# Mutating a minibinder against ribonuclease P protein

The target was the ribonuclease P protein component of an Acidobacteriota bacterium.

Target sequence: MSSRSATNAAANDPCSPSSEPSQAFPKSRRLLRRADFQRVYDGGTKIVGPFFLLFVRRREEEGPCRIGLTASRKVGKAVIRNRAKRLVREAVRRHWDSTPDNCDCIVHFRARVREATFAAIEQTLLETLRRARATLKEA

Starting binder: NEDEAEEIIEEAEDEIEYAEEHKKKKGYIDEEMLNRAKEILKRLEGIDPKGVSDNDYWLRNFLVKDAKQLIKEN

Backbone model:
């Protein structure tokens, strides 16, 4: 790739694989905008899990699932909230194939998540995603 | 005040979940569950939007709809 380009001004493909984010939860898969969060809560489906609620909404734009994470102050201080987010991001990274395409999702943590192991969070994610996919087929 | 609103939302999540699961299994909710749903709805409706985050208020709105549906069906 770089050996093909003779000029500095060639703006084209990503420069190299090493420049691509290698993070477990890339920015392109994140729900970030306030308006997008509001739309999911306003028109989505709520699925209850022991450690978090999963909200899911089919969107018009095609593409992979985007996932937003929300933790209220009741979950704990920043260290606690960030731990919960890291664990869910890791679980999502392991299970992207279980997420519904063409959908936006919100993981809304419950306070109990402070007590959850990674395995419990992973199982909660898989079960709520399974129920989300079942609900989307019936709608 | 923020702490109070978050506790009301958490209590509402738990009470609505319990009632919806019971209704799913039994086909109805009893008078005690109905009364608690009415109380939770009243407390949720009293939450000031300025006293919570946007995301928590949008969750509160969803729970208001859930509570109203439980009450309407019983």
């Amino acid at each position: 790739m770089s050996s093909r380009s003779a000029t500095n001004a060639a703006a084209n493909d990503p420069c190299s694989p090493s420049s691509e984010p290698s993070q477990a939860f890339p920015k392109s898969r994140r729900l970030l905008r306030r308006a997008d969060f509001q739309r999911v809560y306003d028109g989505g489906t709520k699925i209850v899990g022991p450690f978090f609620l999963l909200f899911v909404r089919r969107r018009e734009e095609e593409g992979p699932c985007r996932i937003g994470l929300t933790a209220s102050r009741k979950v704990g201080k920043a260290v606690i909230r960030n731990r919960a987010k890291r664990l869910v991001r890791e679980a999502v990274r392991r299970h992207w194939d279980s997420t519904p395409d063409n959908c936006d999702c919100i993981v809304h943590f419950r306070a109990r998540v402070r007590e959850a192991t990674f395995a419990a969070i992973e199982q909660t994610l898989l079960e709520t995603l399974r129920r989300a996919r079942a609900t989307l087929k019936e709608a | 005040n923020e702490d109070e609103a978050e506790e009301i939302i958490e209590e509402a999540e738990d009470e609505i979940e319990y009632a919806e699961e019971h209704k799913k299994k039994k086909g109805y909710i009893d008078e005690e569950m109905l009364n608690r749903a009415k109380e939770i709805l009243k407390r949720l409706e009293g939450i000031d939007p300025k006293g919570v985050s946007d995301n928590d208020y949008w969750l509160r709105n969803f729970l208001v709809k859930d509570a109203k549906q439980l009450i309407k069906e019983n």

Every structure and outcome here came from computer prediction, and none was measured in an experiment.

1. E2R/E13I made the binder a far more potent one than the starting design, according to the prediction. In the binder's first helix, E13 had formed a salt bridge with target R110 and rested against target L53. I13 packed on both, plausibly suiting the leucine and the arginine's hydrocarbon stem. R2 traded a salt bridge with target R73 for packing, despite their like charges, while binder E10 picked up a salt bridge to R110. Neither mutation could be credited alone, and the pair became the current lead.

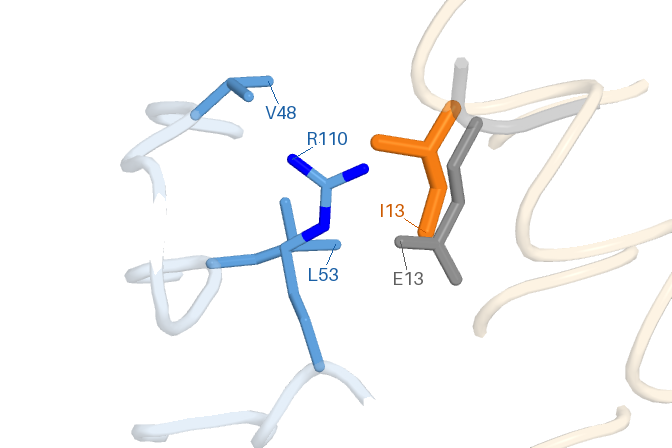
E13I beside target V48, L53 and R110, with the old side chain gray, the new one orange and target residues blue. These views use one predicted model apiece and draw its polar contacts as dashes; the discussion ignores those that don't recur across predictions.

2. Set against the current lead, H22F/N35G/W58F was indistinguishable in predicted binding. Binder positions 22 and 35 had no stable contact before or after. In the third helix, F58 covered the same target patch as tryptophan had (R34, F37, Q38 and Y41), suggesting that a smaller ring sufficed. The lead was unchanged.

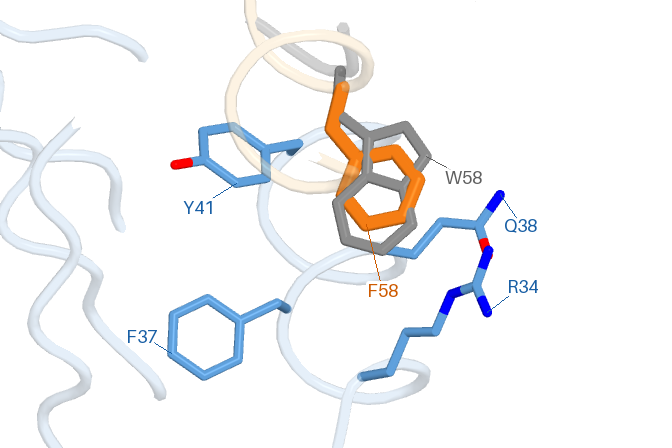
W58F with target R34, F37, Q38 and Y41.

3. With N55P, the binder ended up binding about as well as before in the model. Proline kept the packing on target T70 but gave up asparagine's hydrogen bond to it and the contact with target Y41. New polar contacts from binder E17 and D56 may have compensated. The mutation was not kept.

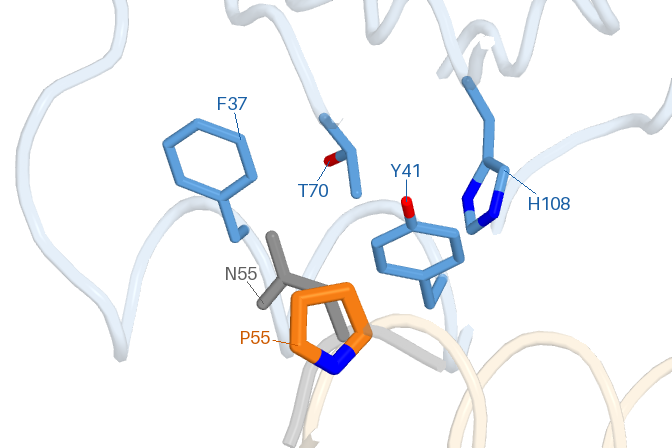
N55P with target F37, Y41, T70 and H108.

4. By the model's reckoning, K65I was a far weaker binder than the current lead. Binder K65, in the third helix, had donated a hydrogen bond to the backbone of target D42, which an isoleucine side chain cannot do. That loss may have mattered, though the variant could not be placed reliably on the target.

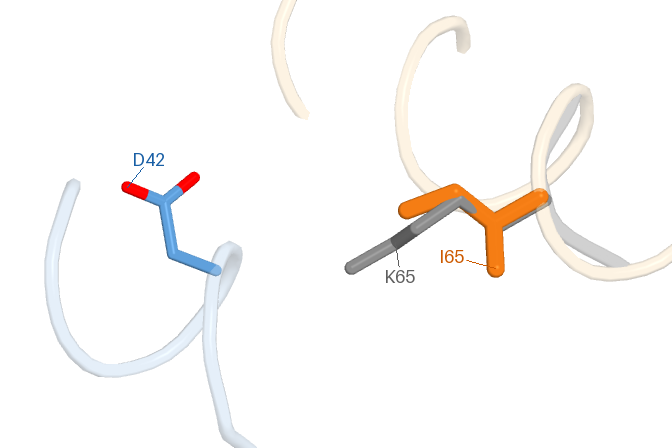
K65I near target D42, with the variant laid onto the earlier design's pose.

5. I9V left the binder's predicted potency about level with the lead's. Both side chains only grazed target K74, so trimming one carbon changed little at the interface. The lead retained I9.

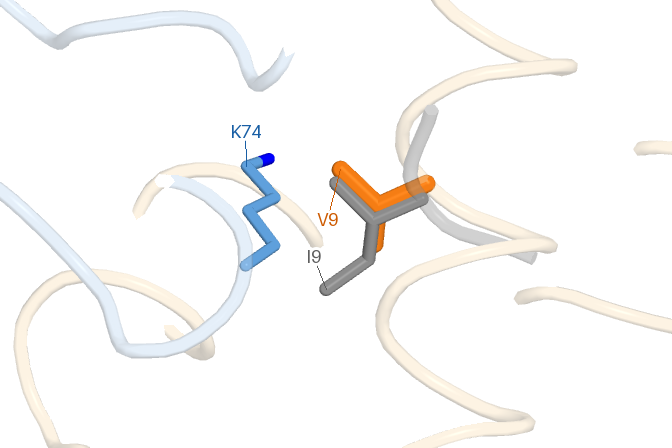
I9V near target K74.

6. Compared with the lead, I13W/E17Y/D54A showed greatly inferior computed binding. Binder I13 had packed on target L53 and R110, E17 had touched target V48, and D54 had formed a salt bridge with target R34. Bulky rings may have crowded the first helix's contact face, and alanine could not pair with arginine. With no dependable pose, the cause remained open.

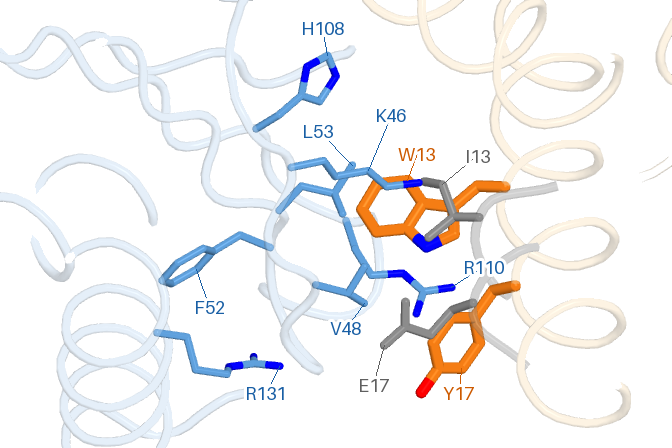
I13W and E17Y among target residues including V48, L53 and R110.

7. As for E6I/I13K/E17D, the binder was predicted to bind far worse, and the model found no convincing placement. The mutations removed an acid that had lain against target K74, put a positive charge where I13 had met target L53 and R110, and shortened the side chain at target V48. Repulsion from R110 was one possible, untested explanation.

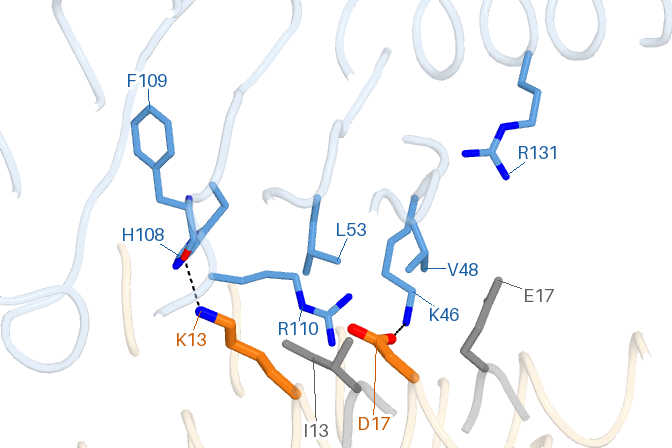
I13K and E17D among target residues including V48, L53 and R110.

8. The model judged E6D/L59P much weaker than the lead and could not dock it with confidence. Binder L59 had packed on L53, F55 and H108 in the target's strands. A proline inside the third helix probably disturbed both the helix and this packing, although shortening E6 beside target K74 could also have contributed.

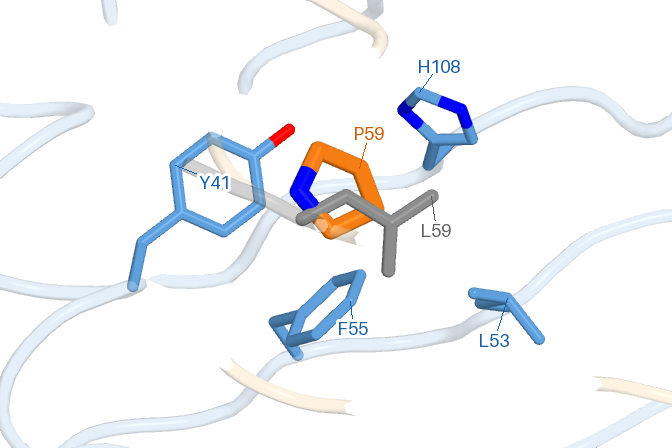
L59P with target Y41, L53, F55 and H108.

9. E7A was predicted to leave the binder roughly as potent as the lead. Neither glutamate nor alanine at this first-helix position held a lasting contact with the target, which fitted the result. The mutation was not carried forward.

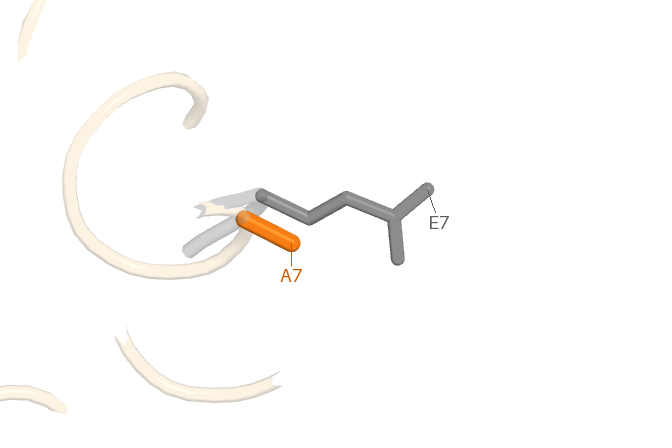
E7A, with no target residue close enough to be drawn.

10. Against the lead, N55P/D56L/D66E had superior predicted binding. P55 again packed on target T70, L56 exchanged a hydrogen bond to target H108 for packing on target S72, and the longer E66 added packing to its salt bridge with target K46. Binder E6 and E10 also gained hydrogen bonds to the target's R73 backbone and S72, respectively. N55P alone had been neutral, so the gain probably involved one or both of its partners. This variant became the current lead.

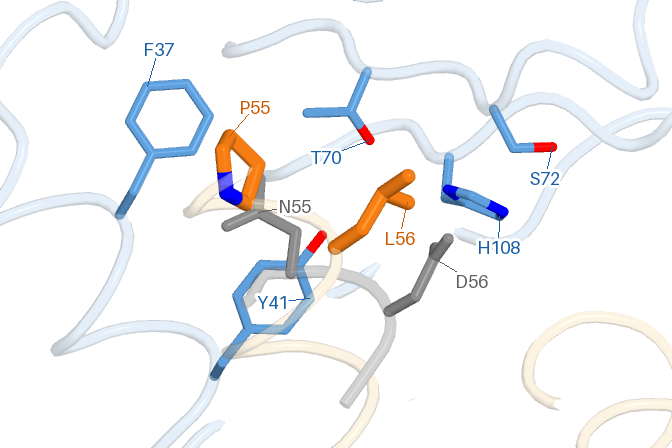
N55P and D56L with target F37, Y41, T70, S72 and H108.

11. With E6R/E7D/P55T, modelled binding ended up far worse, with no trustworthy pose. In the new lead, binder E6 had formed a salt bridge with target R73 and a hydrogen bond to its backbone, E7 had paired with target K74, and P55 had rested on target T70. Reversing a charge beside those basic residues was a likely problem, but it was not tested alone.

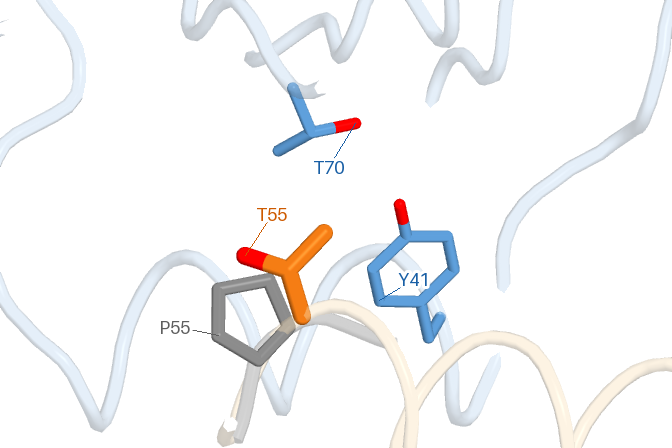
P55T near target Y41 and T70, with the variant laid onto the earlier design's pose.

12. By the model's estimate, W58F was a stronger binder than the current lead. Phenylalanine preserved the packing on target R34, F37, Q38 and Y41, while binder D54 gained packing on R34 and P55 on F37. The smaller ring may have let its neighbors settle closer. Similar contacts had appeared in variant 2 without a net gain, so the benefit seemed to depend on the surrounding sequence. This variant took over as the lead.

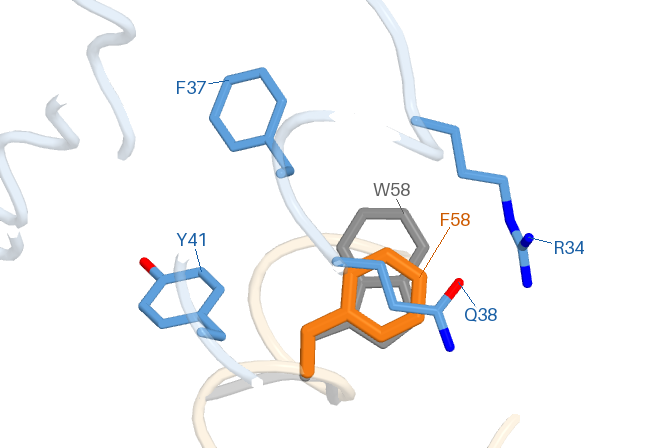
W58F with target R34, F37, Q38 and Y41.

13. E10D/F62D rendered the binder far less potent in the prediction, and its position on the target became uncertain. Binder E10 had hydrogen-bonded to target S72 and H108 and formed a salt bridge with target R110, a network that aspartate may have been too short to span. F62D also put a charge where a ring had packed on target Y41, K46 and F55. Either mutation could have been responsible.

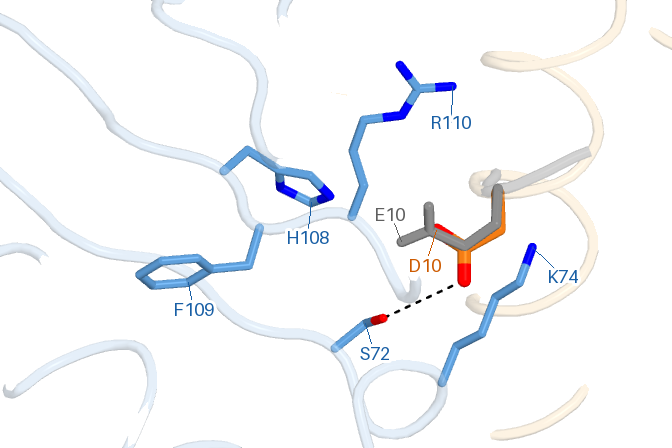
E10D with target S72, K74, H108, F109 and R110.

14. Next to the lead, D14S/F58S was far inferior in computed binding. S14 lost the salt bridge with target R110, and binder E10 and I13 lost their hold on that arginine too. S58 still touched target Q38 and Y41 but no longer reached R34 or F37. Both helices thus gave up contacts, and their shares of the decline could not be separated.

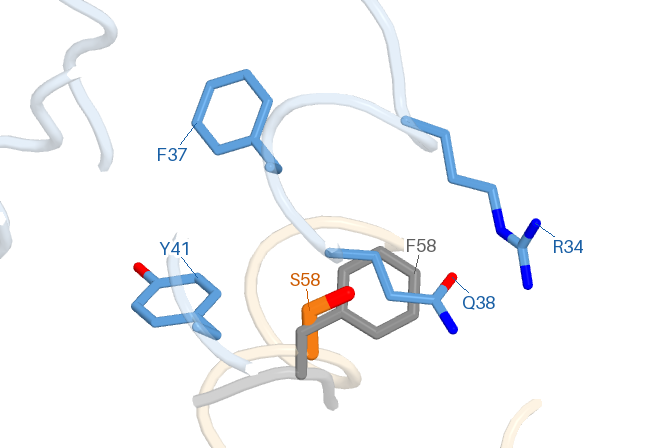
F58S with target R34, F37, Q38 and Y41.

15. As for L59V, the binder was expected to bind much worse. Valine touched the same target residues as leucine had (Y41, F55 and H108), yet binder E10 lost hydrogen bonds to H108 and R110, and P55 came away from target F37. The shorter, beta-branched side chain, which is also less favorable in a helix, may have altered how the whole binder sat.

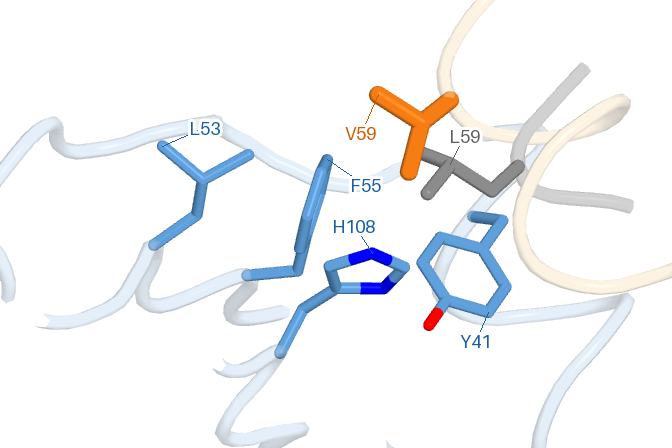
L59V with target Y41, L53, F55 and H108.

16. The model rated E6Y/E10D/F58H a far weaker binder than the lead. Y6 kept packing on target S72 but lost the bonds to target R73, and D10 only brushed target S72, K74 and H108. Like serine, H58 failed to contact target R34 and F37, hinting that this patch preferred a larger, more hydrophobic side chain. No single mutation could be blamed.

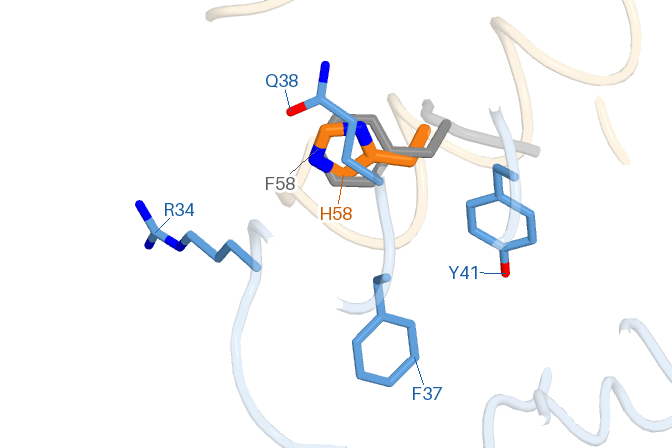
F58H with target R34, F37, Q38 and Y41.

17. E6A/L59V/K65D left the binder with far lower predicted potency than the lead. A6 touched target K74 but gave up R73, and D65 lost the hydrogen bond to the backbone of target D42. V59 kept its packing partners, while binder E10 again lost its bond to target H108. Since L59V alone had caused a large drop, the cost of the other mutations was unclear.

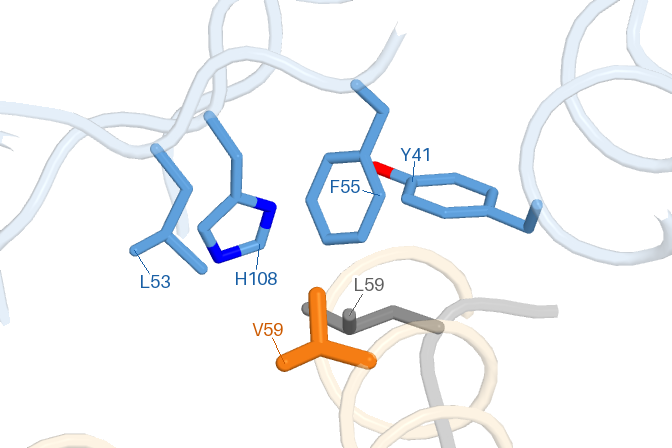
L59V with target Y41, L53, F55 and H108.

The best design overall was variant 12, which carried E2R/E13I/N55P/D56L/W58F/D66E. It had a confidently modelled interface and far better predicted binding than the starting design.

Final binder: NRDEAEEIIEEAIDEIEYAEEHKKKKGYIDEEMLNRAKEILKRLEGIDPKGVSDPLYFLRNFLVKEAKQLIKEN

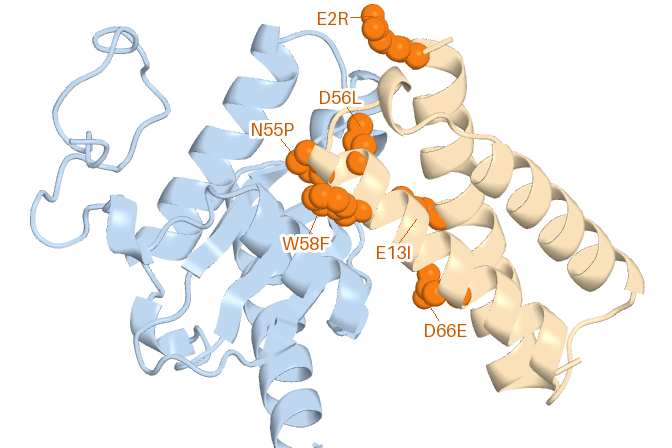
The final complex, with the target pale blue, the binder pale orange and side chains that differ from the start shown as orange spheres.

Against this target, the predictions favored an acidic first helix facing the basic R73, K74 and R110. The binder's D3, E6, E10 and D14 supplied the charge, with glutamate at 10 also reaching target S72 and H108, and a nonpolar I13 lay against target L53 and R110.

In the third helix, they favored a hydrophobic center: phenylalanine at 58 on the target's R34 to Y41 helix, and leucine at 59 and phenylalanine at 62 against target Y41 and F55. Around it, binder P55 and L56 packed on target T70 and S72, D54 and E66 paired with target R34 and K46, and K65 bonded to the backbone of target D42.

The clearest changes to avoid were L59V and K65I, each strongly disfavored on its own. The predictions also argued against replacing E6, shortening E10, putting a bulky or positive residue at 13, or making 58 or 62 polar, though those changes were only tried in combinations.